Nanobody substitutions against a T9SS sorting domain

An arginine, long and positively charged, sits in a loop just ahead of a β-strand in the T9SS type A sorting domain-containing protein from Psychroserpens. That loop and strand form the core of the site for a 124-residue nanobody. Every structure and every change in binding here is a computed prediction, with no measurement to confirm it.

Target sequence, possibly one domain of the protein: MTYNGLINLLTLNSPRPIDTIEVFNMLGQRIIGVDSQNTIQNIDMSNVQSGAYIVMVSIGDQTKAIRVIKQ

Starting nanobody: QVQLQESGGGLVQAGGSLRLSCTVSGRLSRFGQVGWFRQAAGKGREFVAAMSWSDGSTYHTDSVKGRFTISKDSAKNTMYLQMNSLKPEDTAVYYCAHRDYFSLIFAAEQFDNWGQGTQVTVSS

Numbering runs sequentially along each chain, not by an antibody scheme. Substitutions are always in the binder, and the starting design is the initial running best.

In the binder's CDR3, L104 rests against target Q29 and I31 and shares a backbone hydrogen bond with I31. Is L104F predicted to lose or gain affinity relative to the running best? It loses a great deal, and no reliable pose emerges. Both side chains are hydrophobic, so the rigid ring may simply be the wrong shape.

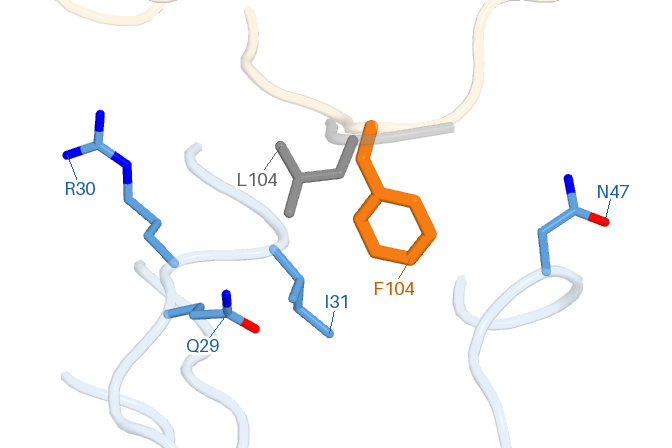
L104F near target Q29, R30 and I31, with the old side chain gray, the new one orange and target residues blue. Here and below, any dashes link polar atoms that lie close in one sampled model; some don't hold up in repeat predictions, and the text doesn't count them.

Binder F31, in CDR1, lies across target T20, E22, R30, G33, V34 and D35. Binder F102, in CDR3, covers target R30 through G33 and hydrogen-bonds to G33, backbone to backbone. Would swapping in F31A with F102S improve our hit? No, the prediction is a severe setback, with no dependable placement. Removing both rings probably strips away much of the buried surface, though their separate shares are unknown.

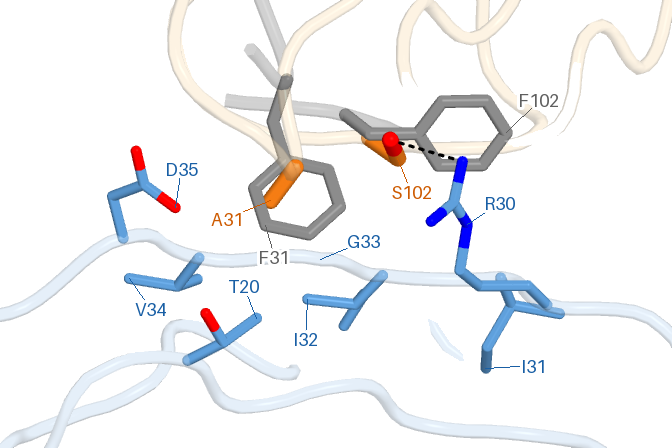
F31A and F102S with target T20 and R30 through D35.

F31Y adds a hydroxyl to that CDR1 ring, and S103D puts an acid where CDR3 grazes target I31. Is this mutant predicted to bind more tightly? No, binding is weaker. Y31 keeps the ring's contacts and hydrogen-bonds to target E22, while D103 brushes target I31 and I32, but binder L104 loses its backbone bond. A charge beside hydrophobic residues may be costly, although either substitution could be responsible.

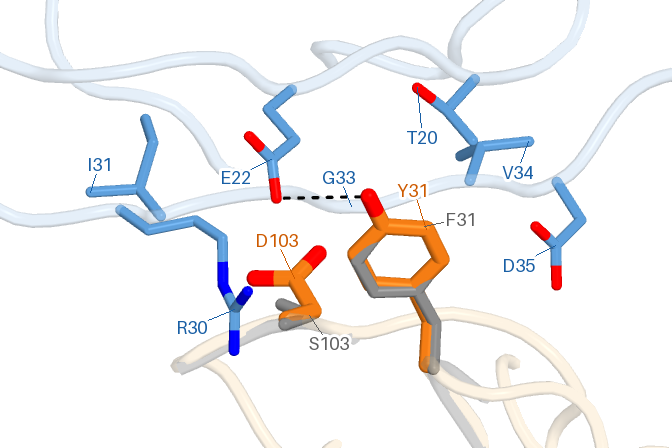
F31Y and S103D with target E22, I31 and their neighbours.

S29F enlarges a CDR1 residue that just reaches target D35, and L104V shortens the leucine on target Q29 and I31. Is the predicted verdict tighter, looser or the same? Much looser, and the complex cannot be modelled with confidence. Valine may fall short of the leucine's partners, or the new ring may crowd D35.

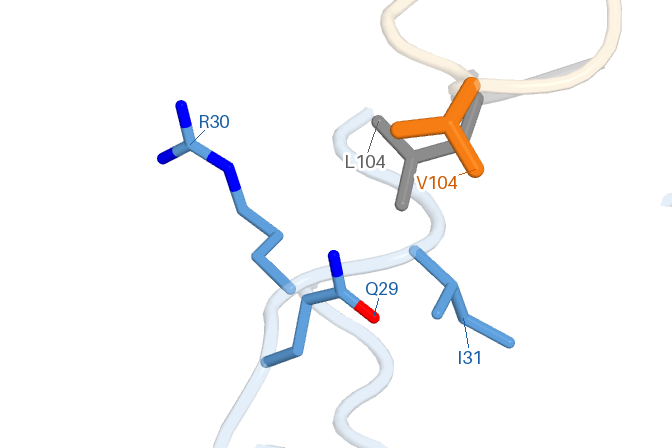
L104V beside target Q29, R30 and I31, with the mutant laid onto the earlier design's pose.

Binder S52, in CDR2, has no consistent contact with the target. Would you expect S52L to help engagement? Yes, it is predicted to help, and it becomes the running best. L52 lightly touches target R30, and the backbone of binder F31 gains a hydrogen bond to target D35, while binder I105 loosens its contact with target N47. The leucine's own contact is so small that the benefit may come from reseating the loops.

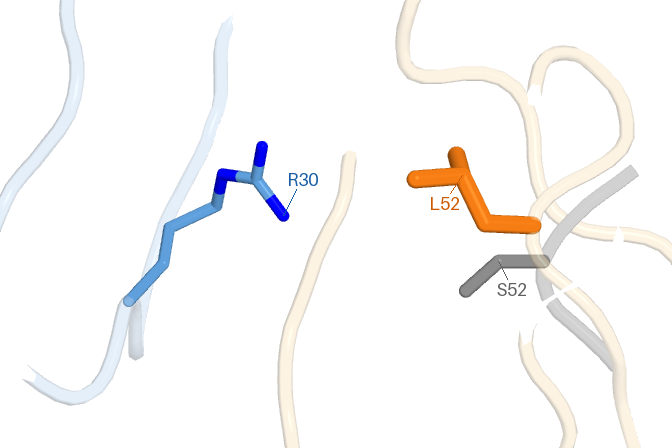
S52L beside target R30.

Binder Y101, in CDR3, skims target G33 and V34, and L104 still lies on target Q29 and I31. Which binds more strongly in the model, Y101D with L104F or the running best? The running best, by a wide margin, and the mutant finds no convincing pose. L104F was damaging alone, so this says little about the aspartate.

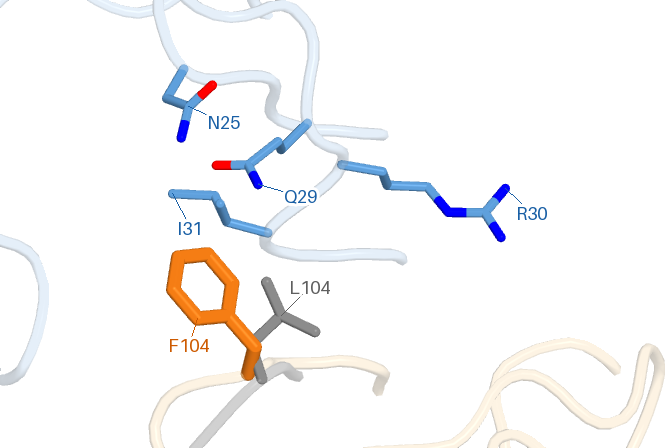
L104F among target N25, Q29, R30 and I31.

F31M trades the ring spanning the target's strands for a flexible chain, and S103M lengthens the serine by target I31. Does predicted affinity rise or fall? It falls. M31 keeps its backbone bond but no longer covers target T20 or R30. M103 settles on target I32 and binder I105 regains target N47, yet these additions apparently cannot offset the cost, which may lie in the missing ring.

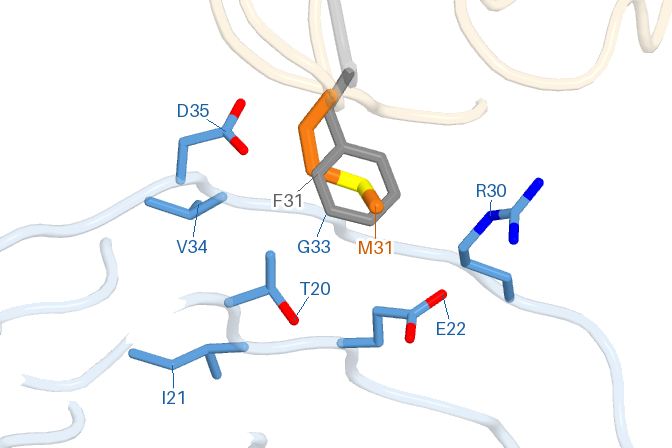
F31M with target T20, E22, R30 and G33 through D35.

Farther along CDR3, I105 now only grazes target N47, and A107 makes no lasting contact. Would I105V with A107L improve our hit? Yes, an improvement is predicted, and both substitutions join the running best. V105 sits against target N47, and L107 just reaches it. The pair may fit this edge of the site more snugly, but neither can take the credit alone.

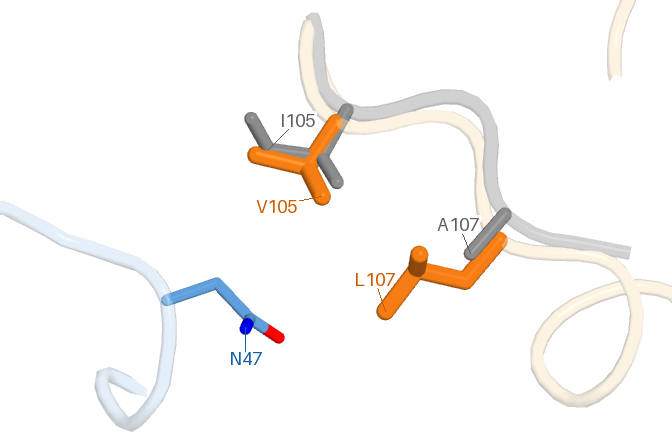
I105V and A107L around target N47.

F31S puts a small polar residue in place of the ring stretching from target T20 and E22 to D35. Does it bind more tightly? No, modelled binding is far weaker. S31 keeps the backbone bond to target D35 and adds a side-chain bond, but packs only against V34. This lone substitution suggests that a hydrogen bond cannot replace broad coverage here.

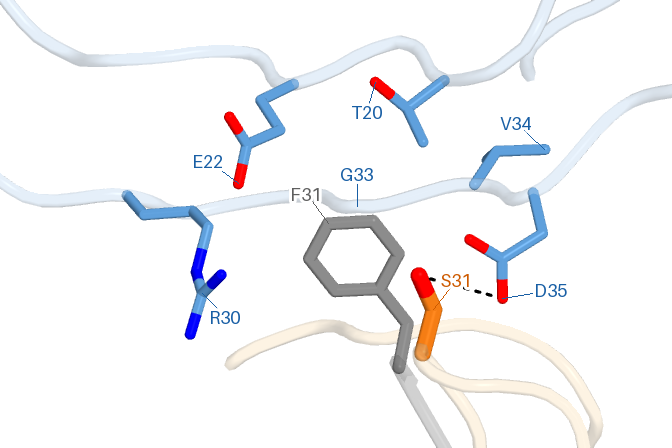
F31S with target V34, D35 and nearby residues.

F31G removes the side chain covering that same patch altogether. Tighter, looser or the same? Far looser, by prediction, with no trustworthy pose. Glycine offers nothing to pack with and may also make CDR1 floppier.

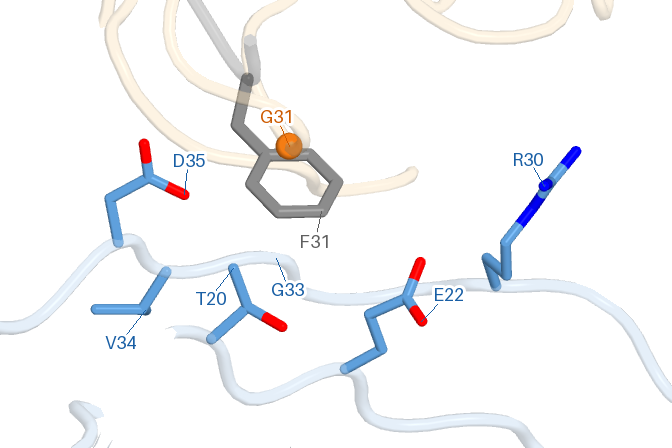
F31G facing target T20, E22, R30 and G33 through D35.

F31T puts a short, branched residue on that patch, while L104Q makes the residue on target Q29 and I31 polar. Should this help the binder engage? No, it is expected to hinder it badly, and the pose is uncertain. Two hydrophobic contacts are probably weakened at once, and the effects cannot be separated.

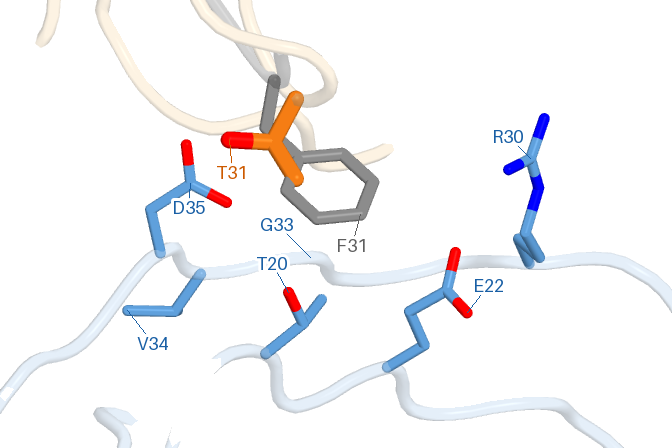
F31T facing target T20, E22, R30 and G33 through D35.

Binder S103 brushes target I31, and V105 rests on target N47. Rank S103M with V105L against the running best: which is predicted to bind more strongly? The running best. M103 lies against target I32 and L105 stays on N47, so the contacts do not explain the decline.

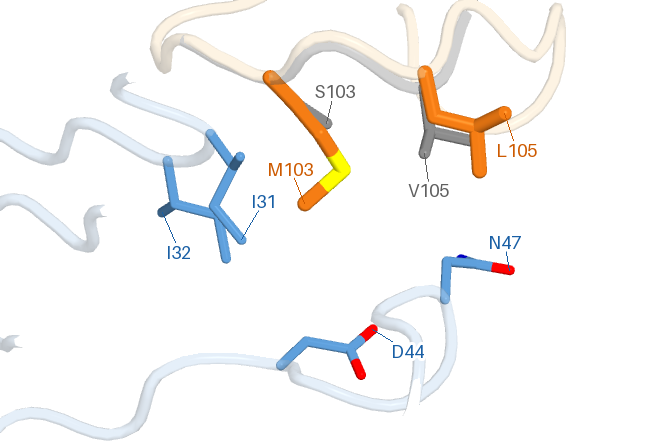
S103M and V105L with target I31, I32, D44 and N47.

F102M replaces the ring over target R30 through G33, and L104W enlarges the leucine on target Q29 and I31. Is affinity predicted to be gained or lost? Lost, and heavily. Both residues keep their partners and backbone bonds, and W104 even adds a hydrogen bond to the backbone of target R30. The contacts give no explanation, though touching the same residues need not mean fitting them equally well.

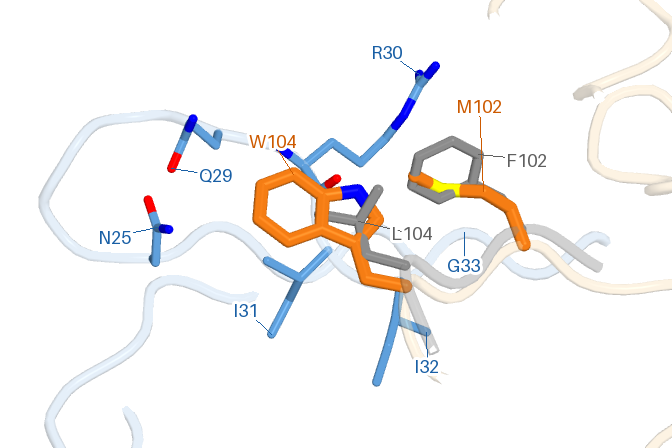
F102M and L104W with target N25 and Q29 through G33.

Binder S103 and L107 make glancing contacts with target I31 and N47, respectively. Would S103G with L107I be an improvement? No, it is a predicted setback. Both light contacts persist, leaving the cause unclear. Glycine's flexibility or isoleucine's branching might unsettle CDR3.

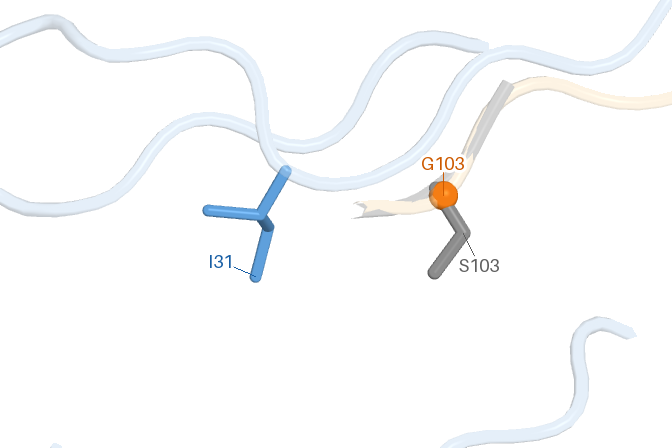
S103G beside target I31.

Y101F removes a hydroxyl from the residue skimming target G33 and V34, and V105I restores isoleucine against target N47. Does this mutant bind more tightly? No, predicted binding is essentially unchanged, and the running best stays. The contacts are the same too, which suggests that both conservative changes are tolerated, unless their effects cancel.

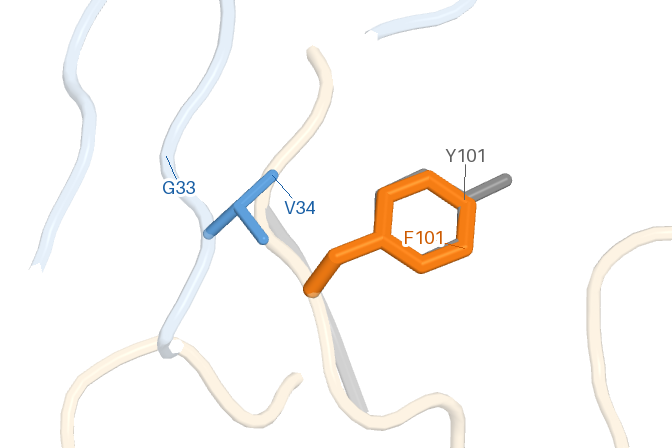
Y101F beside target G33 and V34.

Binder D55, in CDR2, only just reaches target R30, while Y101 skims target G33 and V34. What is the verdict on D55E with Y101F: tighter, looser or the same? Tighter, by prediction, and both are kept. E55 forms a salt bridge with target R30, while F101 keeps the tyrosine's light contacts. The glutamate's longer reach is the likelier explanation, although it is never tested alone.

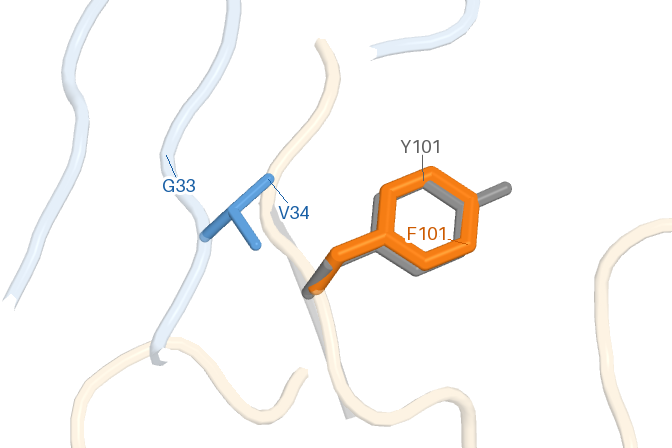
Y101F next to target G33 and V34.

The best design overall carries S52L, D55E, Y101F, I105V and A107L. It is predicted to bind far better than the start, with a confidently modelled interface.

Final nanobody: QVQLQESGGGLVQAGGSLRLSCTVSGRLSRFGQVGWFRQAAGKGREFVAAMLWSEGSTYHTDSVKGRFTISKDSAKNTMYLQMNSLKPEDTAVYYCAHRDFFSLVFLAEQFDNWGQGTQVTVSS

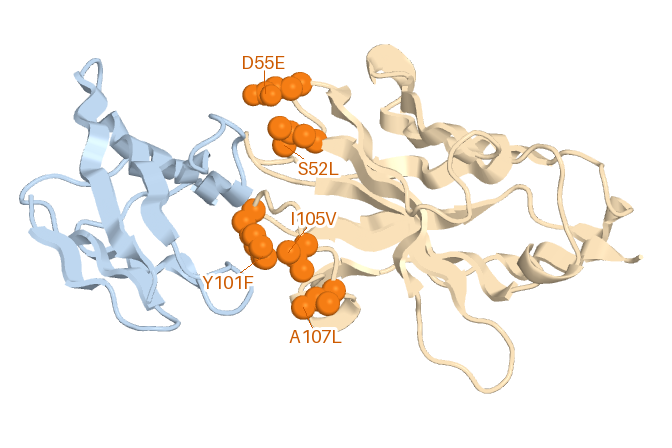
The whole final complex, with the target pale blue, the binder pale orange and side chains that differ from the start as orange spheres.

The predictions favor a binder that lays hydrophobic side chains along the target's Q29 to D35 stretch and pairs with its backbone. Binder position 31 wants phenylalanine, whose flat ring can spread over target G33, a residue with no side chain, and its neighbours. Position 104 wants leucine, bonded through its backbone to target I31. Phenylalanine at 102, similarly bonded to target G33, is worth keeping, though it is only ever changed alongside another residue.

Around that core, the models favor leucine at 52 and glutamate at 55 facing target R30, and valine or isoleucine at 105 with leucine at 107 near target N47. Binder S29, R30 and F31 all hydrogen-bond to target D35 in the final model. Avoid small residues at 31 and aromatic ones at 104, and be wary of replacing S103, since every paired change involving it fares worse. On this surface, an added hydrogen bond is not predicted to make up for lost packing.